Engineer: The target is single-stranded DNA-binding protein from Helicobacter.

Target sequence: MNQVTLCGNLGRDFDLSYTQNGLPYAKNSLAISKRTTKKEGNETITKDRTDWIPLTIFGRRAEIAHQYFKKGDKFLCNGEIYTSVYSDENGQPKYSWEVLVKNFEFVTSKAKETPNEQNTQPEPEIVYEGTQASQQQIEEMAQIAENAEIPF

Starting binder sequence: SYYYYRNDPLLRGLHNTAEELMKELNELERQAPNGSPEVKRRYKEVDAELYRVAARYAAEVKAREAAQ

Predicted structure:
């Protein structure tokens, strides 16, 4: 089983692109923020961390996401983890990974949400660069996404 | 963008429609491994309607931003 469910805030606007066969796809990142509290001696220490999750969506849902969502919007999705191994310019093996989004939901916000929970952190440059996939990776992910579609 | 416009009656209506259509699309996908011709036909109808509703939502947001 390879399934993940994520909720966070989008790191940027979706850009719509197309595979060699004309299948639309959109890439983004998802900021998932977590607060932890740790006791050190007599003090309570609060730490904030943000997990940055690379996302790729294919097909009609990519077009809808591109139309509907902007940077910073709440985004709730499910999908699977995609990994690849490549060699860097020094010949060393490297892993990359991302979430191949299968579906997403339109999140209904409650009226008068507290602004103190708004994620205002900018997407780090290294995360942005890590969401750039080679054409070969895009085509492989596209095949995975199409195999998961309705068989008829 | 959704949170920013949720108190606009037209945008709220379009959002609620898109949410309902997405739920129906997801249900049709759960039925699909052995789906009847009716399931296939309904899936295509819901998918096309969802696209139109999402496109209209985006156009209405753009129009409101231009008027500011």
């Amino acid at each position: 089983m390879n399934q993940v469910t994520l909720c966070g805030n989008l790191g940027r606007d979706f850009d719509l692109s197309y595979t060699q066969n004309g299948l639309p796809y959109a890439k983004n990142s998802l900021a998932i923020s977590k607060r932890t509290t740790k006791k050190e001696g007599n003090e309570t220490i609060t730490k904030d961390r943000t997990d940055w999750i690379p996302l790729t969506i294919f097909g009609r849902r990519a077009e809808i996401a591109h139309q509907y969502f902007k940077k910073g919007d709440k985004f709730l999705c499910n999908g699977e983890i995609y990994t690849s191994v490549y060699s860097d310019e020094n010949g060393q093996p490297k892993y990359s990974w991302e979430v191949l989004v299968k579906n997403f939901e339109f999140v209904t916000s409650k009226a008068k949400e507290t602004p103190n929970e708004q994620n205002t952190q900018p997407e780090p440059e290294i995360v942005y660069e890590g969401t750039q996939a080679s054409q070969q990776q895009i085509e492989e992910m596209a095949q995975i996404a199409e195999n998961a579609e309705i068989p008829f | 963008s959704y949170y920013y416009y949720r108190n606009d009656p037209l945008l709220r209506g379009l959002h609620n429609t898109a949410e309902e259509l997405m739920k129906e699309l997801n249900e049709l996908e759960r039925q699909a491994p052995n789906g009847s011709p009716e399931v296939k036909r309904r899936y295509k109808e819901v998918d096309a309607e969802l696209y139109r509703v999402a496109a209209r939502y985006a156009a209405e947001v753009k129009a409101r931003e231009a008027a500011q």

All structures and changes in binding here are computed, not measured.

What would you expect from L25Q+Y51N+A54Y? The binder's Leu25 grazes target Arg61, Tyr51 rests against target Arg60 and Glu63, and Ala54 meets target Tyr68.

Analyst: Expect weaker binding, likely, so the starting design remains the incumbent. Gln25 hydrogen-bonds to target Asn103 and Asn51 to target Arg61, while Tyr54 reaches target Arg61, Ile64, Phe104 and Phe106. But the binder shifts, and its His15 loses a hydrogen bond to target Tyr68. Added bulk at 54 or the missing ring at 51 could be responsible.

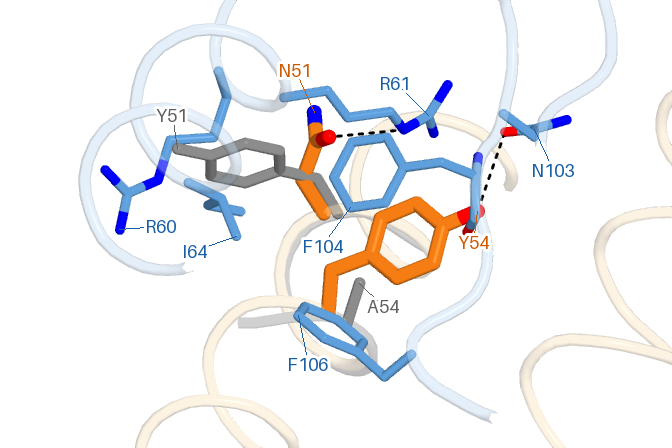
A54Y and Y51N near target Arg60, Arg61, Ile64 and Phe106, with the old binder overlaid on the new pose, old side chains gray, new ones orange and target residues blue. In every panel, a dashed line is a polar contact in that particular model; the text counts only contacts that most of the models share.

Engineer: Is A55M predicted to be a stronger binder? Ala55, on the second helix, makes a backbone hydrogen bond to target Gln67.

Analyst: Yes, it is predicted to be far stronger, and becomes the incumbent. Met55 lies against target Ile64 and Gln67, and the pose adjusts, adding hydrogen bonds from binder Glu29 to target Asn103 and binder Tyr43 to target Arg61. Methionine probably covers nonpolar surface that alanine cannot reach.

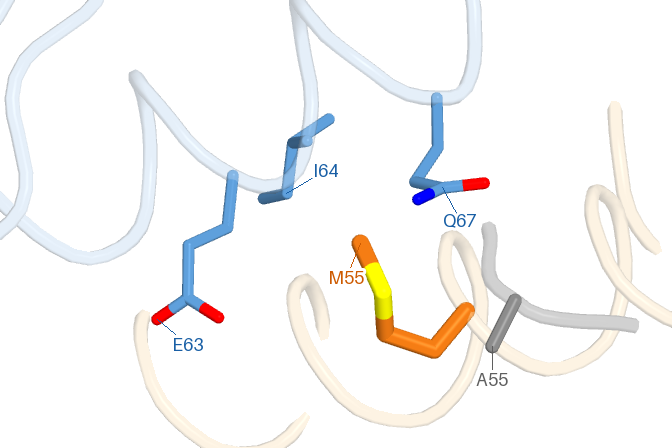
A55M beside target Glu63, Ile64 and Gln67.

Engineer: Quick check on Y57W, where the second helix leans on target Tyr68: gain, loss, or wash?

Analyst: A predicted wash, so the incumbent stays. Trp57 meets the same tyrosine, suggesting that either aromatic ring serves.

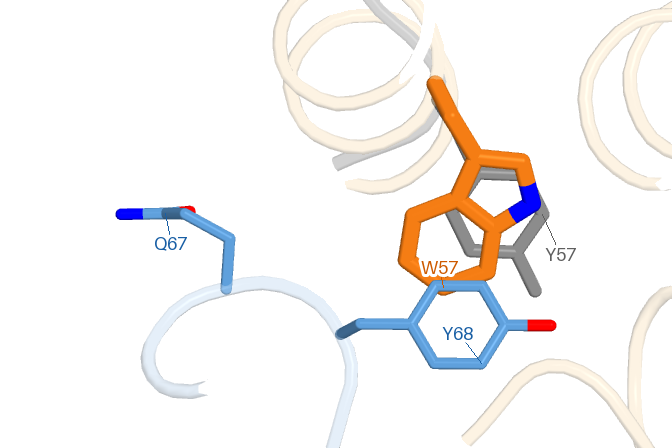
Y57W beside target Gln67 and Tyr68.

Engineer: What would you expect from Y3K+L28R+A32I? Tyr3, in the opening loop, touches target Ser109 and Lys110. On the first helix, Ala32 contacts target Ile150, which Leu28 only brushes.

Analyst: Expect much weaker binding. Ile32 keeps the contact, but neither Lys3 nor Arg28 holds the target, and binder Asp47 loses a salt bridge to target Arg61. Extra positive charge may suit this lysine- and arginine-rich site poorly, though no substitution is isolated.

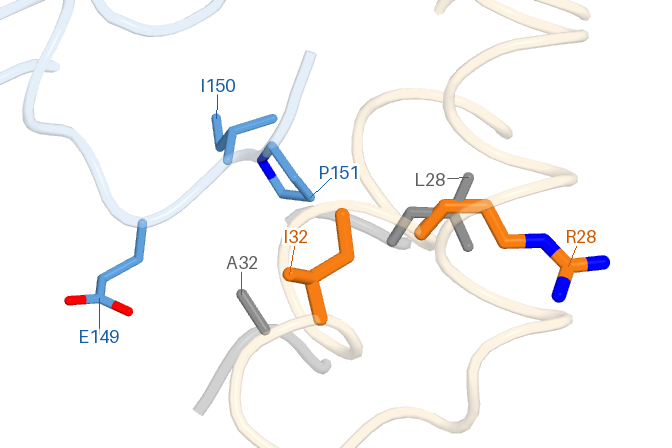
A32I and L28R near target Glu149, Ile150 and Pro151.

Engineer: Is E19R+E20D+A48D+Y57W predicted to bind more strongly? On the first helix, Glu19 skims target Phe106 and Glu20 has no lasting contact. On the second, Ala48 grazes target Arg60 and Tyr57 meets target Tyr68.

Analyst: Yes, the prediction is stronger, and all four carry forward. Asp48 forms a salt bridge with target Arg60, Arg19 settles against target Phe106, Trp57 keeps its partner, and Asp20 stays free. The new charge pair is a plausible cause, but only Y57W has been seen alone, where it changes little.

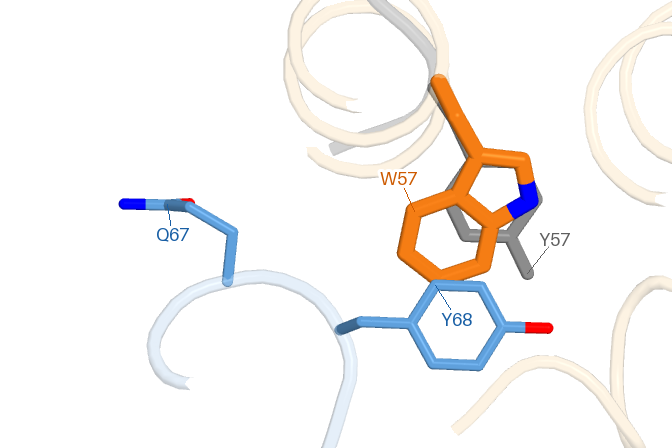
Y57W with target Gln67 and Tyr68.

Engineer: Gain, loss, or wash for Y2F+L50Q+A54I+M55L? Tyr2 touches target Tyr68 and Thr108. Binder Leu50, Ala54 and Met55 share target Ile64, with Leu50 also on target Phe106 and Met55 on target Glu63 and Gln67.

Analyst: A predicted loss. In a shifted pose, Phe2 gives up target Tyr68, Gln50 target Phe106, and Leu55 target Glu63 and Ile64. Ile54 reaches more of the target, but apparently cannot offset the poorer nonpolar packing around it.

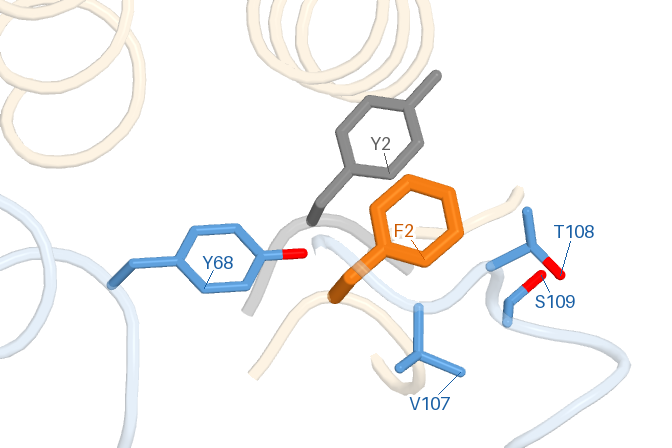
Y2F near target Tyr68, Val107, Thr108 and Ser109.

Engineer: What should I expect from A18R+E29V+D47N? Ala18 sits on target Phe106. Glu29 pairs with target Arg61 and Lys102 and hydrogen-bonds to target Asn103, while Asp47 pairs with target Arg60 and Arg61.

Analyst: Expect far weaker binding. The mutant cannot be placed reliably, so its contacts are unknown. Removing two acids that face basic residues, while putting a charge beside a phenylalanine, could harm both polar and nonpolar parts of the interface.

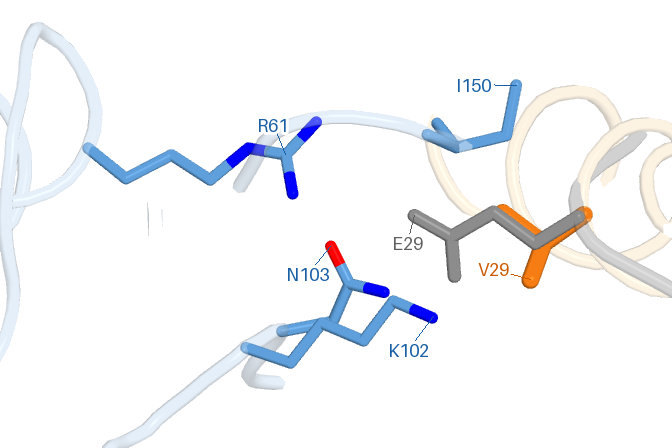
E29V overlaid on the earlier pose, near target Arg61, Lys102, Asn103 and Ile150.

Engineer: Is A18M+E29F+K62R expected to be stronger? Again Ala18 meets target Phe106, and Glu29 target Arg61, Lys102 and Asn103. Lys62, late in the second helix, has no stable partner.

Analyst: Yes, stronger as modelled, and it is the new incumbent. Met18 spans target Tyr68 and Phe106, Phe29 spreads across target Lys102, Asn103, Ile150 and Phe152, and Arg62 hydrogen-bonds to target Gln67. Burying more nonpolar surface may outweigh the lost salt bridges, though the three share the credit here.

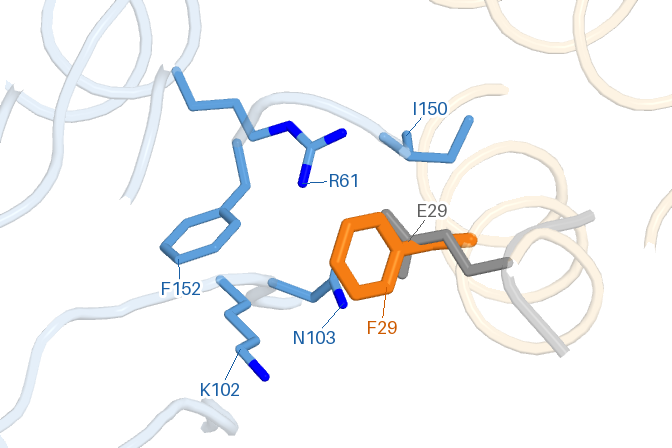
E29F among target Arg61, Lys102, Asn103, Ile150 and Phe152.

Engineer: N26Y: gain, loss, or wash? Asn26, on the first helix, touches target Asn103 and hydrogen-bonds to the target's Glu105 and Phe104 backbone.

Analyst: A computed wash, so Asn26 stays. Tyr26 still touches target Asn103 but makes neither hydrogen bond. Gains elsewhere, including binder Asp47 pairing with target Arg61, may compensate.

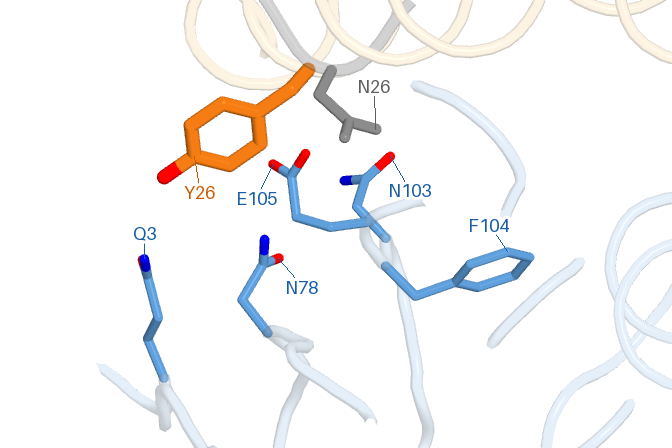
N26Y near target Asn103, Phe104 and Glu105.

Engineer: What would you expect from M22F+L25M+F29L+A32F, all on the first helix? Met22 lies on target Phe104 and Phe106, Leu25 on target Arg61, and Ala32 on target Ile150. Phe29 covers target Lys102, Asn103, Ile150 and Phe152.

Analyst: Expect a large drop in binding. Phe22, Met25 and Phe32 keep their predecessors' partners, but Leu29 retains only target Asn103, and binder Leu50 leaves target Phe106. The new rings may crowd the interface, although the contacts do not fully explain so large a drop.

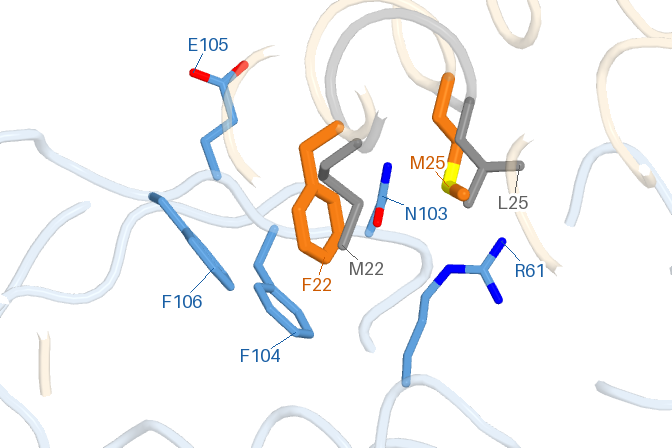
M22F and L25M near target Arg61, Asn103, Phe104 and Phe106.

Engineer: Is the reversion R62K modelled as a stronger binder? Arg62 hydrogen-bonds to target Gln67.

Analyst: No, it is predicted to bind about as well, and Arg62 stays. Lysine makes the same bond, which suggests that the earlier gain owes more to A18M or E29F.

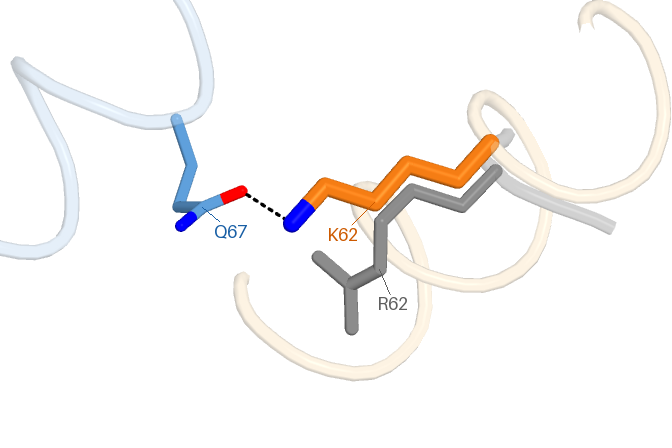
R62K beside target Gln67.

Engineer: Gain, loss, or wash for F29M? It replaces the ring lying across target Lys102, Asn103, Ile150 and Phe152.

Analyst: A wash in the predictions, leaving Phe29 in place. Met29 keeps target Lys102 and Asn103 but loses the other two, while binder Asp47 pairs with target Arg61. Reaching the target's tail from this position seems optional.

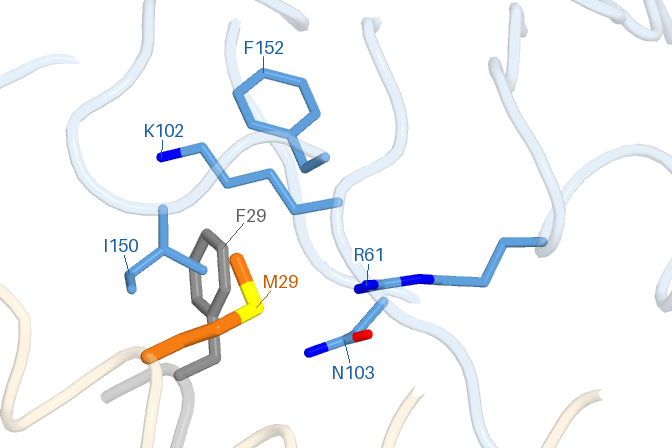
F29M among target Lys102, Asn103, Ile150 and Phe152.

Engineer: What would you expect from M18E? Met18 nestles against target Tyr68 and Phe106.

Analyst: Expect much weaker binding, with no dependable pose. A carboxylate would probably have to shed water beside two aromatic rings without gaining a charged partner. The earlier mutant containing A18R fits the idea that charge is unwelcome here.

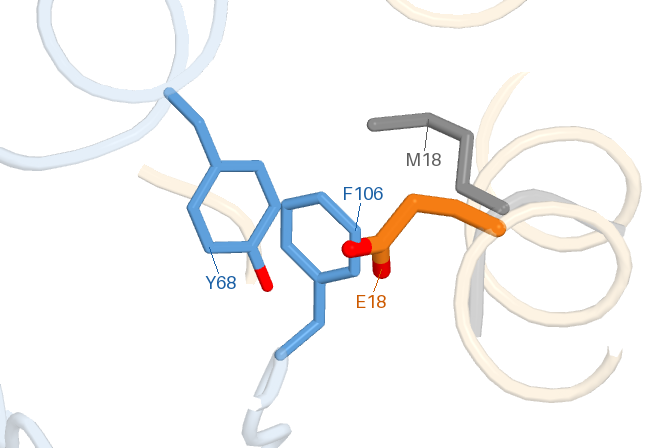
M18E overlaid on the earlier pose, beside target Tyr68 and Phe106.

Engineer: Is Y4N predicted to bind more strongly? Tyr4, in the opening loop, makes no lasting target contact.

Analyst: No, predicted binding is similar, and the incumbent stands. Asn4 is equally unengaged, so there is probably little to gain or lose.

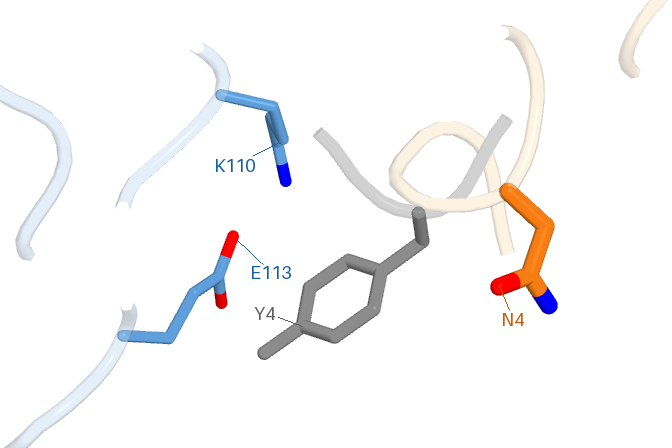
Y4N with target Lys110 and Glu113.

Engineer: Quick check on N26M+F29D+P33R: gain, loss, or wash? Asn26 engages target Asn103 through Glu105, and Phe29 target Lys102, Asn103 and the tail. Pro33, in the loop between the helices, brushes target Glu149.

Analyst: A modelled wash, so none is kept. Met26 rests on target Asn103 and Phe104, Asp29 forms a salt bridge with target Lys102, and Arg33 skims target Phe152. Binder His15 and Arg19 also gain hydrogen bonds to the target backbone. These polar contacts may make up for the missing ring.

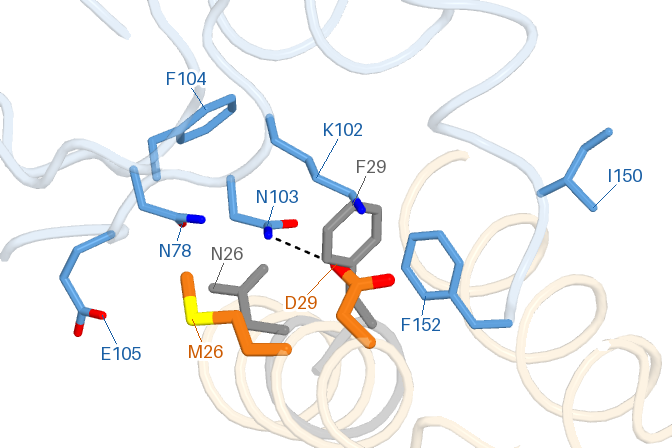
F29D and N26M near target Lys102, Asn103, Phe104 and Ile150.

Engineer: What should I expect from Y51F? Tyr51, on the second helix, lies against target Arg60, Glu63 and Ile64, and hydrogen-bonds to that glutamate.

Analyst: Expect far weaker binding. No trustworthy pose emerges, so there are no new contacts to read. Phenylalanine lacks only the hydroxyl, which points to the hydrogen bond with target Glu63 as an important anchor.

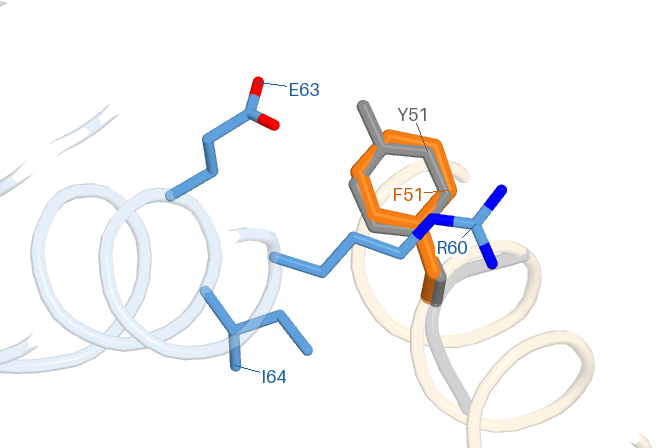
Y51F overlaid on the earlier pose, beside target Arg60, Glu63 and Ile64.

Engineer: Is Y2R+Y3N+Y4H predicted to be stronger? Tyr2 touches target Tyr68 and Thr108, Tyr3 touches target Lys110, and Tyr4 is free.

Analyst: No, it is expected to bind about as well, so the tyrosines stay. Arg2 only grazes target Tyr68, Asp73 and Ser109, and Asn3 and His4 find no steady partner. The loop's packing apparently contributes little.

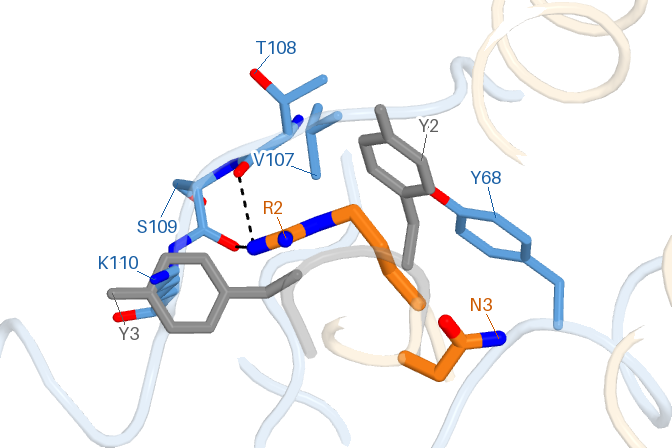
Y2R and Y3N near target Tyr68, Thr108, Ser109 and Lys110.

Engineer: M18F+Y51V+W57M: gain, loss, or wash? Met18 and Trp57 both meet target Tyr68, Met18 also meets target Phe106, and Tyr51 holds target Arg60, Glu63 and Ile64.

Analyst: A large predicted loss, with the binder in a different pose. Phe18 lands on target Ile64 and Met57 on target Phe106, while Val51 hardly reaches target Arg60 and Tyr68. Given Y51F, losing Tyr51 could be enough, though the other substitutions may contribute.

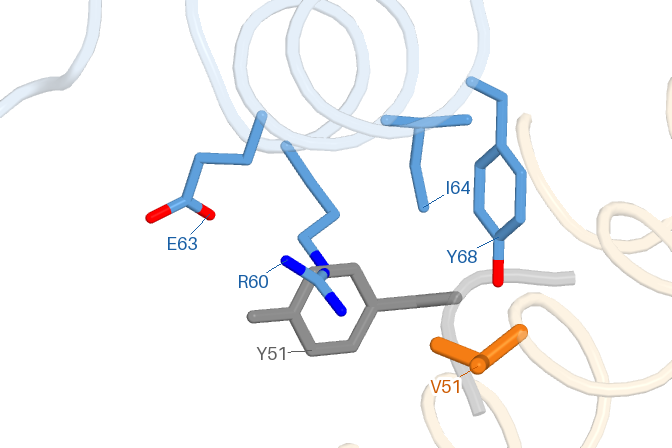
Y51V with target Arg60, Glu63, Ile64 and Tyr68.

Engineer: What would you expect from Y4E, at the loop tyrosine with no regular target partner?

Analyst: Expect roughly unchanged binding, and no new incumbent. Glu4 makes no stable contact either, so its charge probably has nothing to pair with.

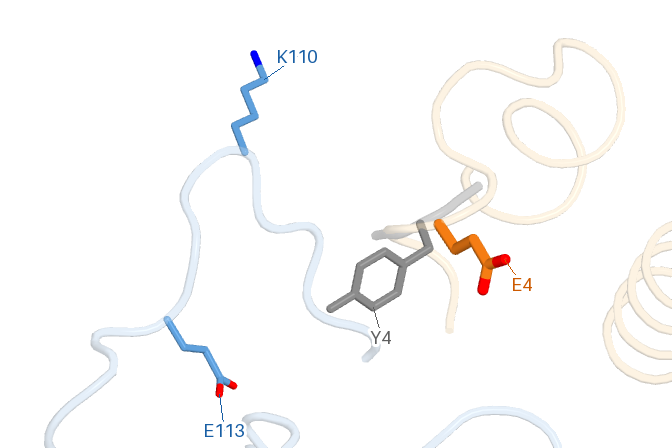
Y4E with target Lys110 and Glu113.

Engineer: Which design comes out best overall?

Analyst: The incumbent carrying A18M+E19R+E20D+E29F+A48D+A55M+Y57W+K62R. It is predicted to bind far more strongly than the start, with a confidently modelled interface.

Final sequence: SYYYYRNDPLLRGLHNTMRDLMKELNELFRQAPNGSPEVKRRYKEVDDELYRVAMRWAAEVRAREAAQ

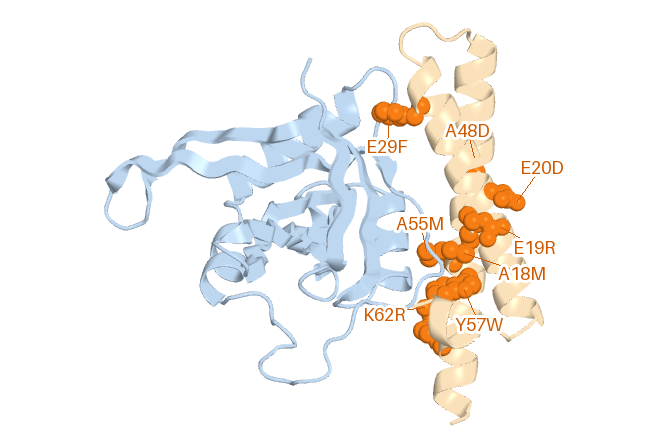
The final complex, with the target pale blue, the binder pale orange and side chains that differ from the start as orange spheres.

Engineer: What does this target want from a binder?

Analyst: The predictions favor nonpolar cover for target Ile64, Tyr68, Phe104 and Phe106, supplied by binder Met18, Met22, Leu50, Met55 and an aromatic ring at 57. Beside that, they favor binder Tyr51, with its hydroxyl on target Glu63. Single substitutions make the clearest case for positions 18, 51 and 55. An acid at 48 facing target Arg60 also looks useful, though that evidence comes from a combined mutant.

They tolerate variety in the binder's opening loop and at 26 and 29, and either lysine or arginine at 62. They disfavor charge at 18 and loss of the tyrosine at 51. Less certainly, since these substitutions come only in groups, they also disfavor added bulk at 22, 32 and 54.